The starting design was a 75-residue minibinder modelled against a YchJ family protein from Actinomycetes, whose sequence here may represent a single domain.

Target: MSHPTDPCPCGSGATLEQCCGPIIDGTRAAATAEELMRSRYSAFAVLRTDPGAHAHLLRSHHPRTRPESVRAVPGLEWSGLEVVETTGGHMGDETGTVTFRAHWRATIDGRTGVQTEQSRFERRGGRWVYTDGDVTEG

Starting design: QEDEEEKRKRIKELAERLLEIIEKSPRRNSFQFSIAASRLRSLRKNFPDSDNVDEILEFLEELFEFFETQVEDDQ

The binder presented its second and third helices to the target. On helix 2, F31, Q32, I35 and R39 covered a largely hydrophobic patch that included target L76, W78, F100 and W104, while S34, S38 and R41 made polar contacts with target Q115 or E137. On helix 3, F59, L63 and F66 lay along the target loop from R71 to G75. All structures were computer models, and every effect on binding was predicted from them rather than measured.

## Trial 1: T69L

The first substitution put leucine in place of binder T69, a helix 3 residue resting against target R71. The calculation was indifferent, and the starting sequence remained the working design. Leucine kept the R71 contact, while binder R27 lost touch with target P67. Extra hydrophobic surface apparently offered little here.

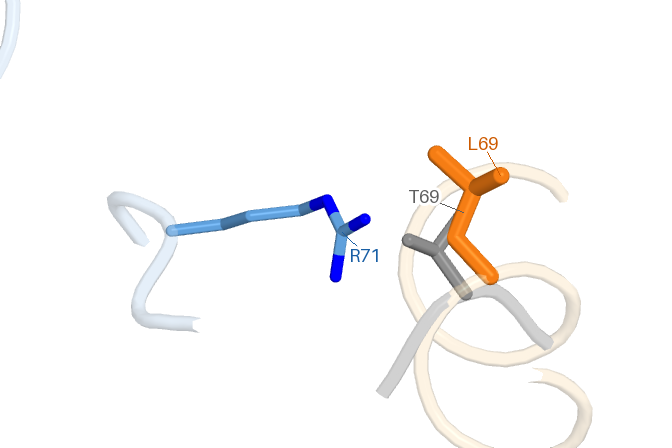
T69L beside target R71, with the old side chain in gray, the new one in orange and the target residue in blue. In every panel, a dashed line is a polar contact in that particular model; only those that persist from model to model count as bonds in the text.

## Trial 2: S34Y

Binder S34, on helix 2, hydrogen-bonded to target Q115 and packed against V135. Its replacement by tyrosine was disfavored and set aside. No reliable bound arrangement emerged, so the cause is uncertain, but an aromatic ring may be too large for the space serine occupied.

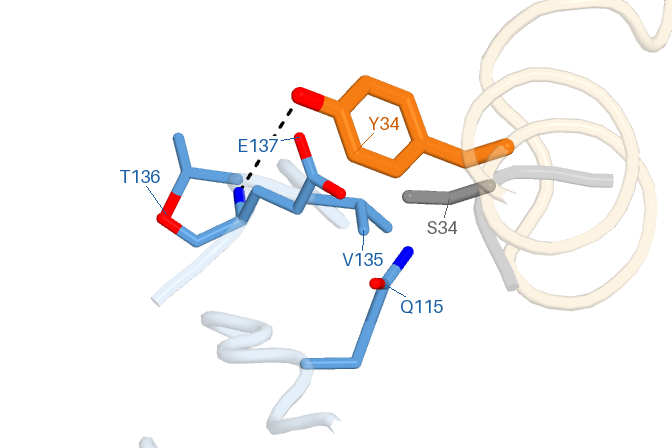
S34Y with target Q115, V135, T136 and E137.

## Trial 3: S30A

Alanine replaced binder S30, a loop residue just before helix 2 that only grazed target V135. The calculation disfavored this variant and could not place it with confidence, so serine stayed. Such a faint contact does not explain the result. Serines often stabilize the start of a helix, a role alanine might have been unable to fill.

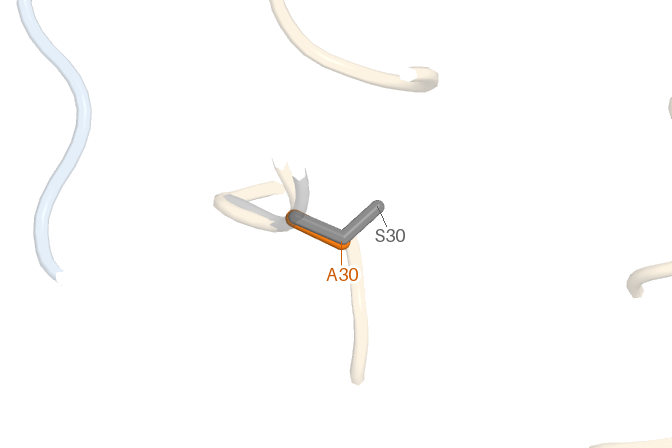
S30A, with no target residue near enough to be drawn.

## Trial 4: D74S

Near the end of helix 3, binder D74 brushed target P67. Changing it to serine made no appreciable difference, and the substitution was not kept. Serine found no steady partner on the target, suggesting that neither the original charge nor its light contact mattered much.

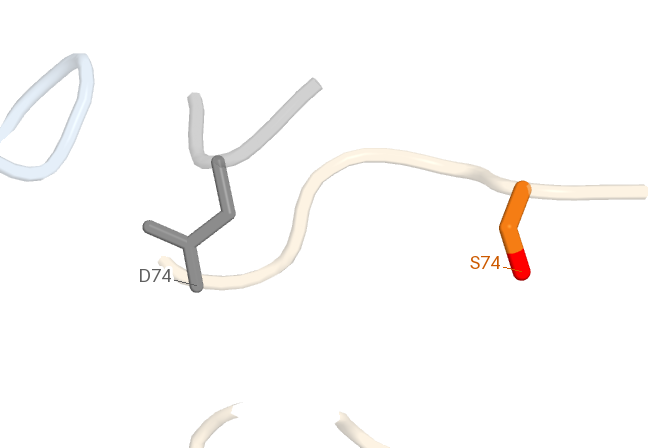
D74S, with the old binder laid onto the new pose and no target residue close enough to show.

## Trial 5: D74K

Lysine next reversed the charge of binder D74, at the same marginal contact with target P67. This was neither favored nor disfavored, leaving the working design unchanged. Lysine only skimmed target E68, and binder F66 lost its packing against target A72. Bringing opposite charges near each other had not produced a salt bridge, perhaps because chain ends tend to be mobile.

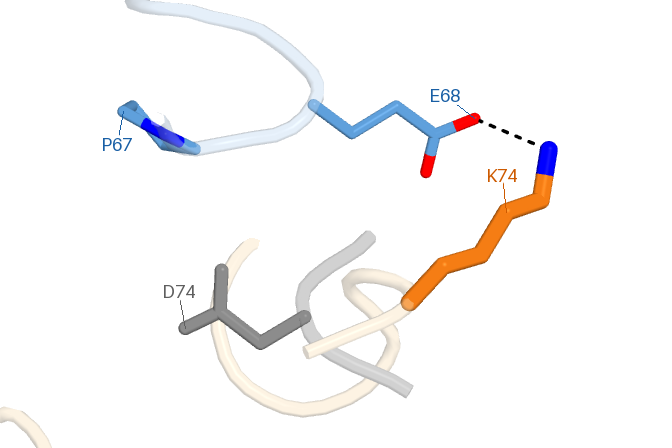
D74K near target P67 and E68.

## Trial 6: D74F

An aromatic side chain, phenylalanine, was also tried in place of binder D74 near target P67. The calculation again showed no preference, and aspartate remained. The ring made no lasting target contact, and binder F66 again came away from target A72. With polar, charged and aromatic residues faring alike, this position probably lay outside the useful interface.

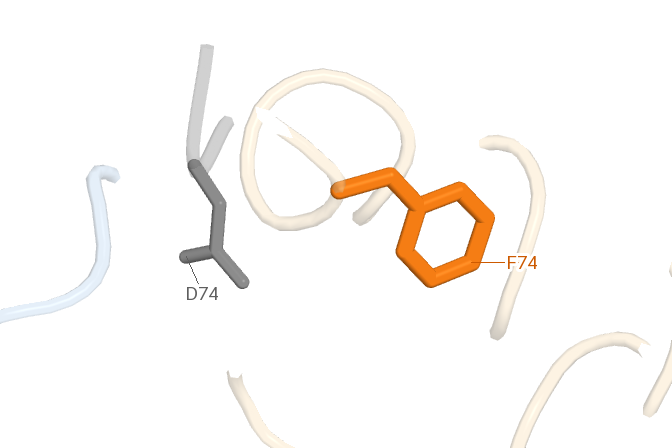
D74F, with the old binder superimposed on the new pose and no target residue within drawing range.

## Trial 7: R41L

Binder R41 formed a salt bridge from helix 2 to target E137. Leucine in its place was disfavored by the calculation and was dropped. The variant had no dependable pose to inspect, but leucine cannot pair with a carboxylate, making loss of the salt bridge a plausible cause.

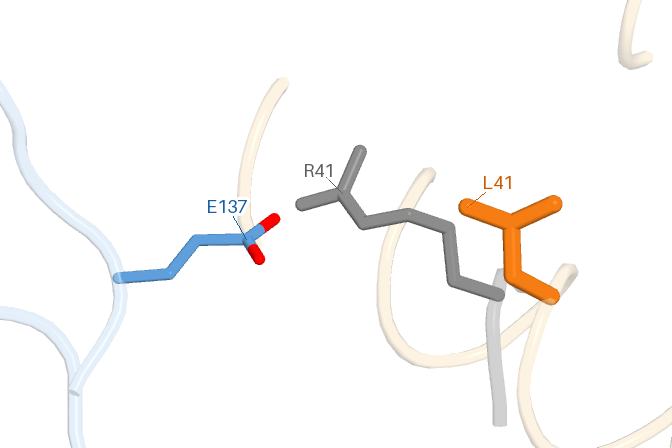
R41L beside target E137.

## Trial 8: R27W

Tryptophan replaced binder R27, a loop residue that leaned on target P67. The calculation favored the working design, which kept its arginine. How the variant would sit was unresolved. Aromatic rings often pack well on proline, but this site may have needed the flexibility or charge of arginine.

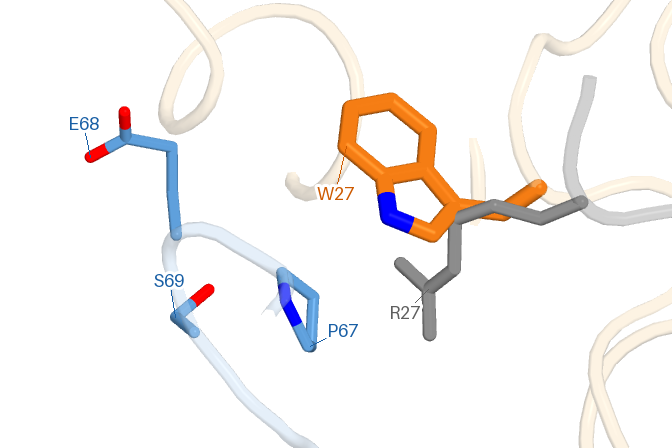
R27W with target P67, E68 and S69.

## Trial 9: E62K

On helix 3, binder E62 made glancing contact with target P74. Reversing its charge with lysine had a neutral outcome and was not carried forward. Lysine touched the proline just as lightly, which suggests that the sign of the charge mattered little at this edge.

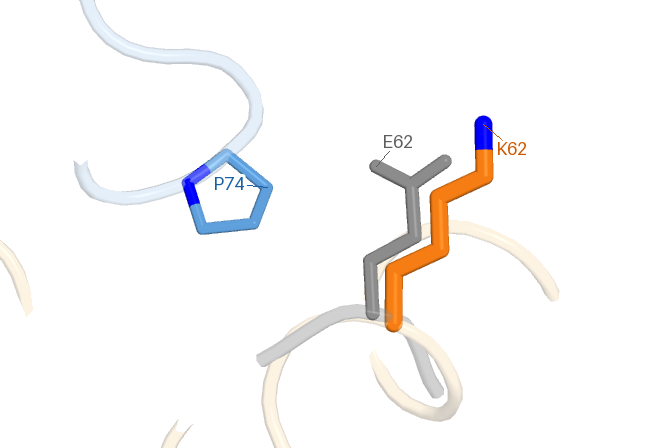
E62K next to target P74.

## Trial 10: T69D

Binder T69, which lay against target R71, was changed to aspartate. The variant came out about level with the working design, so threonine stayed. Aspartate formed a salt bridge with R71, while the contact between binder R27 and target P67 disappeared. Both charges must give up some water to pair, which may explain why the bridge achieved no more than leucine's packing had.

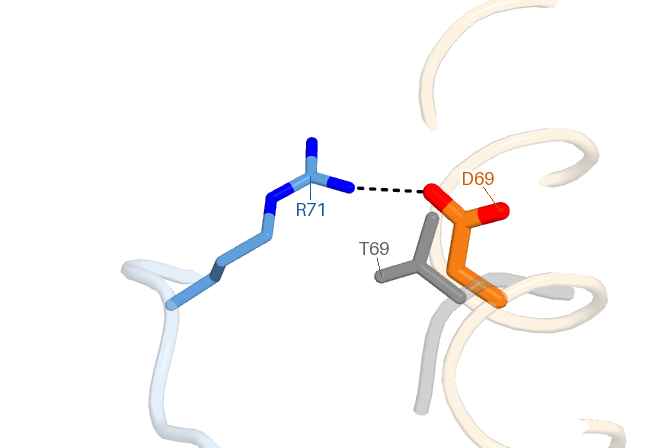
D69 from the T69D substitution beside target R71.

## Trial 11: E62D

Aspartate shortened binder E62, at the fringe of target P74, while preserving its charge. The calculation treated the two as roughly equivalent, and glutamate was retained. Aspartate did pack more definitely against the proline. Taken with the lysine result, this suggested a tolerant position where closer contact brought little predicted benefit.

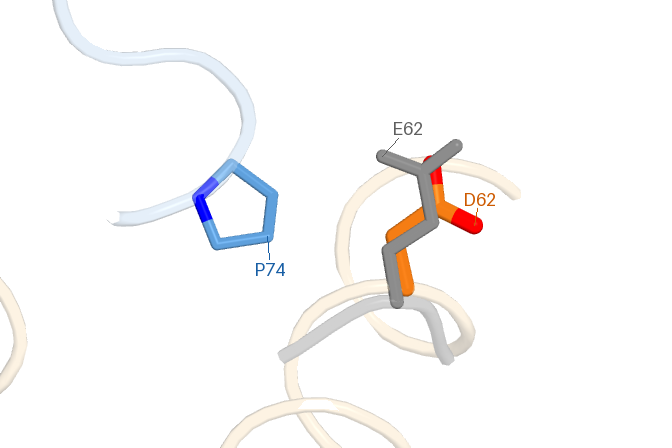
E62D alongside target P74.

## Trial 12: Q32W

Binder Q32, on helix 2, packed against target F44 and V73 and hydrogen-bonded to the backbone of R71. Substituting tryptophan was disfavored, and the working design stood. The modelling did not settle on a trustworthy complex. Glutamine probably suited this site by combining a slender shape with a well-placed amide, which a bulky indole could not reproduce.

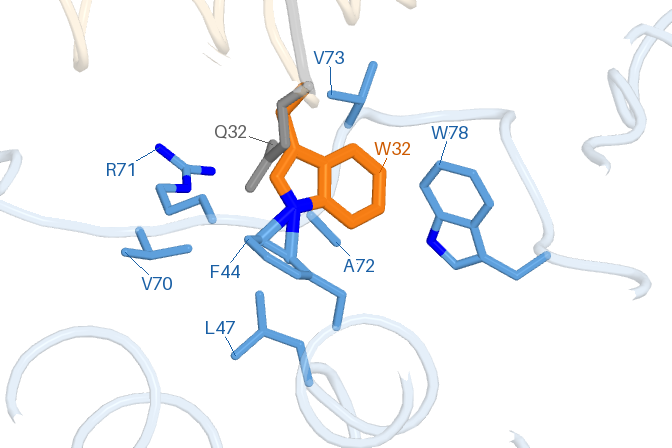
Q32W among target residues including F44, R71, V73 and W78.

## Trial 13: F31L

Leucine replaced binder F31, whose ring projected from helix 2 against target W78, F100, A102 and E117. The calculation strongly favored the substitution, and this variant became the working design.

Leucine kept contact with target W78 and F100 and now packed against Q115 and V135 in place of A102 and E117. Nearby, binder S38 gained a hydrogen bond to target Q115 and lost its packing against E137. A smaller, branched side chain may have let the helix seat more comfortably while still covering the hydrophobic patch. A site lined with aromatic residues need not be best filled by another ring.

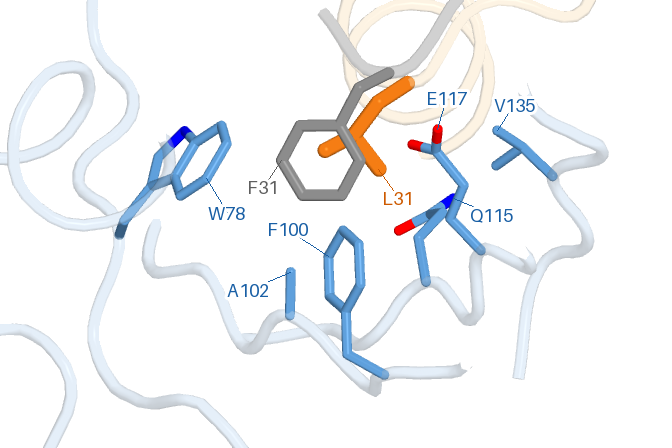
F31L with target W78, F100, A102, Q115, E117 and V135.

## Trial 14: R39M

With L31 in place, binder R39 on helix 2 was changed to methionine. The arginine had packed against target W104 and A106 and formed a salt bridge with D109, while lying close to the positive charge of R111. Methionine was favored by a wide margin and joined L31 in the working design.

The new side chain lay against target L76, W104 and A106. Elsewhere, binder Q32 gained packing with target W78, binder S38 met target W104, and binder R27 hydrogen-bonded to the backbone of target S69. Binder L31 and D73 lost contact with target V135 and E68, respectively. Methionine is long and flexible like arginine but uncharged, so a better hydrophobic fit and relief from repulsion probably outweighed the lost salt bridge.

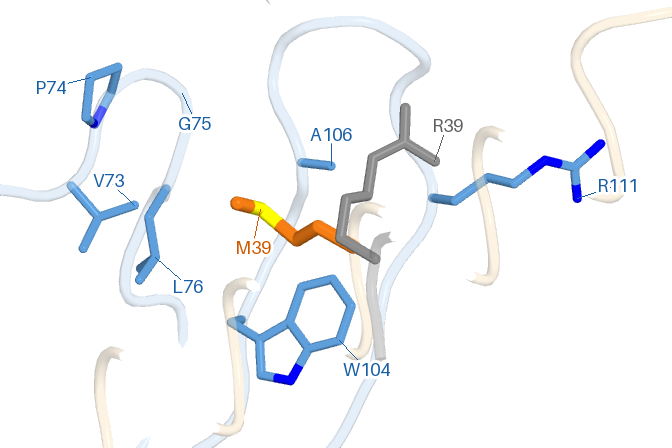
R39M among target residues including L76, W104, A106 and R111.

## Trial 15: S38R

In the updated working design, binder S38 on helix 2 touched target W104 and hydrogen-bonded to Q115 and E137. The calculation disfavored replacing it with arginine, so serine was kept.

Arginine preserved the contacts with target W104 and Q115 and added a hydrogen bond to the backbone of V114, but merely packed against E137. Binder L31 traded a contact with target A102 for one with V135, and binder R27 and Q32 lost hydrogen bonds to the target backbone at S69 and V73. Accommodating the long side chain may have shifted the binder at the expense of contacts elsewhere.

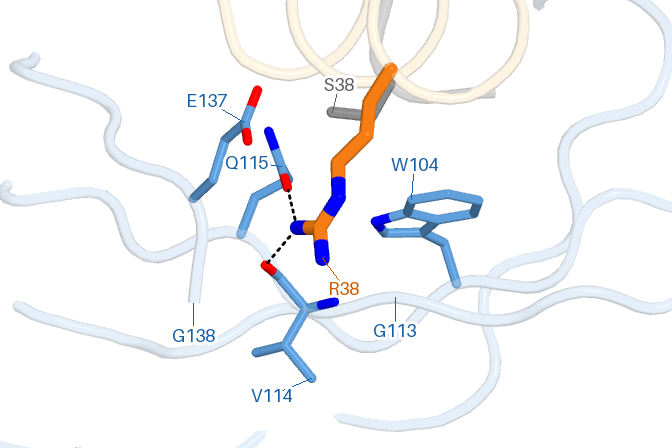
S38R with target residues including W104, V114, Q115 and E137.

## Trial 16: S42R

One turn farther along helix 2, arginine replaced binder S42, which had scarcely reached target R111. The result was essentially a tie, and the substitution was not adopted. Arginine packed against target W104, hydrogen-bonded to the backbone of T112 and formed a salt bridge with E137. These contacts alone do not explain the outcome, though the cost of ordering and dehydrating a long, charged side chain may have offset them.

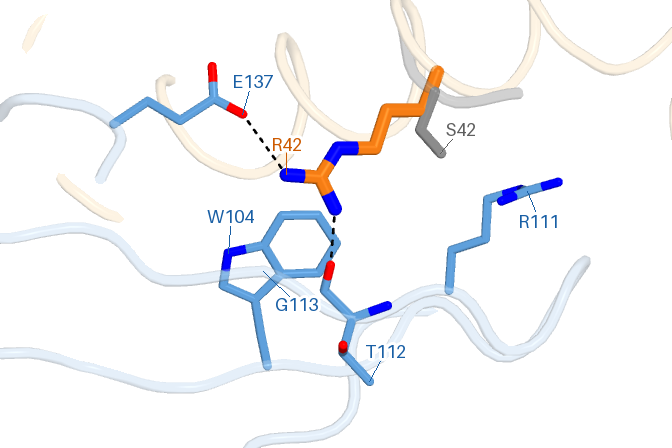
S42R with target W104, R111, T112, G113 and E137.

## The final design and what the target prefers

The best design overall carried F31L and R39M. The calculation strongly favored it over the starting design, and its interface was predicted with confidence.

Final design: QEDEEEKRKRIKELAERLLEIIEKSPRRNSLQFSIAASMLRSLRKNFPDSDNVDEILEFLEELFEFFETQVEDDQ

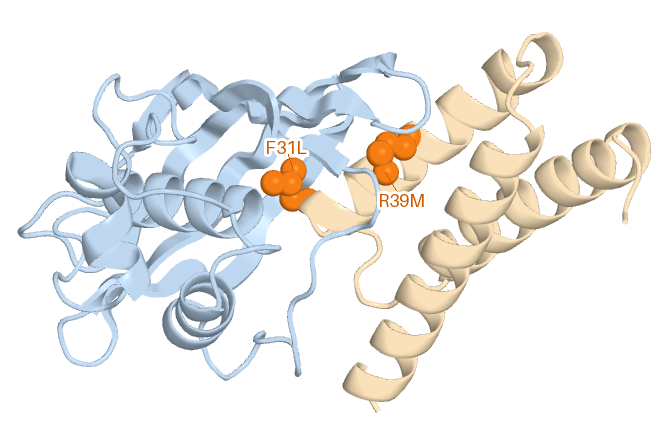
The final complex, with the target in pale blue, the binder in pale orange and the side chains from F31L and R39M as orange spheres.

For this target, the predictions favored a helix presenting nonaromatic hydrophobic side chains, here binder L31, I35 and M39, to the patch formed by target L76, W78, F100, A102, W104 and A106. Around that core, they favored keeping small polar residues at binder positions 34 and 38 for hydrogen bonds to target Q115, glutamine at 32 to reach the target backbone, and arginine at 41 opposite target E137. Binder R27 and S30 were also preferred to their tested replacements.

On helix 3, binder F59, L63 and F66 supplied hydrophobic cover for the target loop around P74, although no substitution tested their importance. Binder positions 62, 69 and 74 tolerated changes without predicted gain. The predictions argued against bulky replacements at binder positions 27, 32, 34 and 38, against removing the charge at 41, and against arginine at 39 near target R111. Overall, they favored side chains matched to the size and polarity of their site over those that simply added contacts.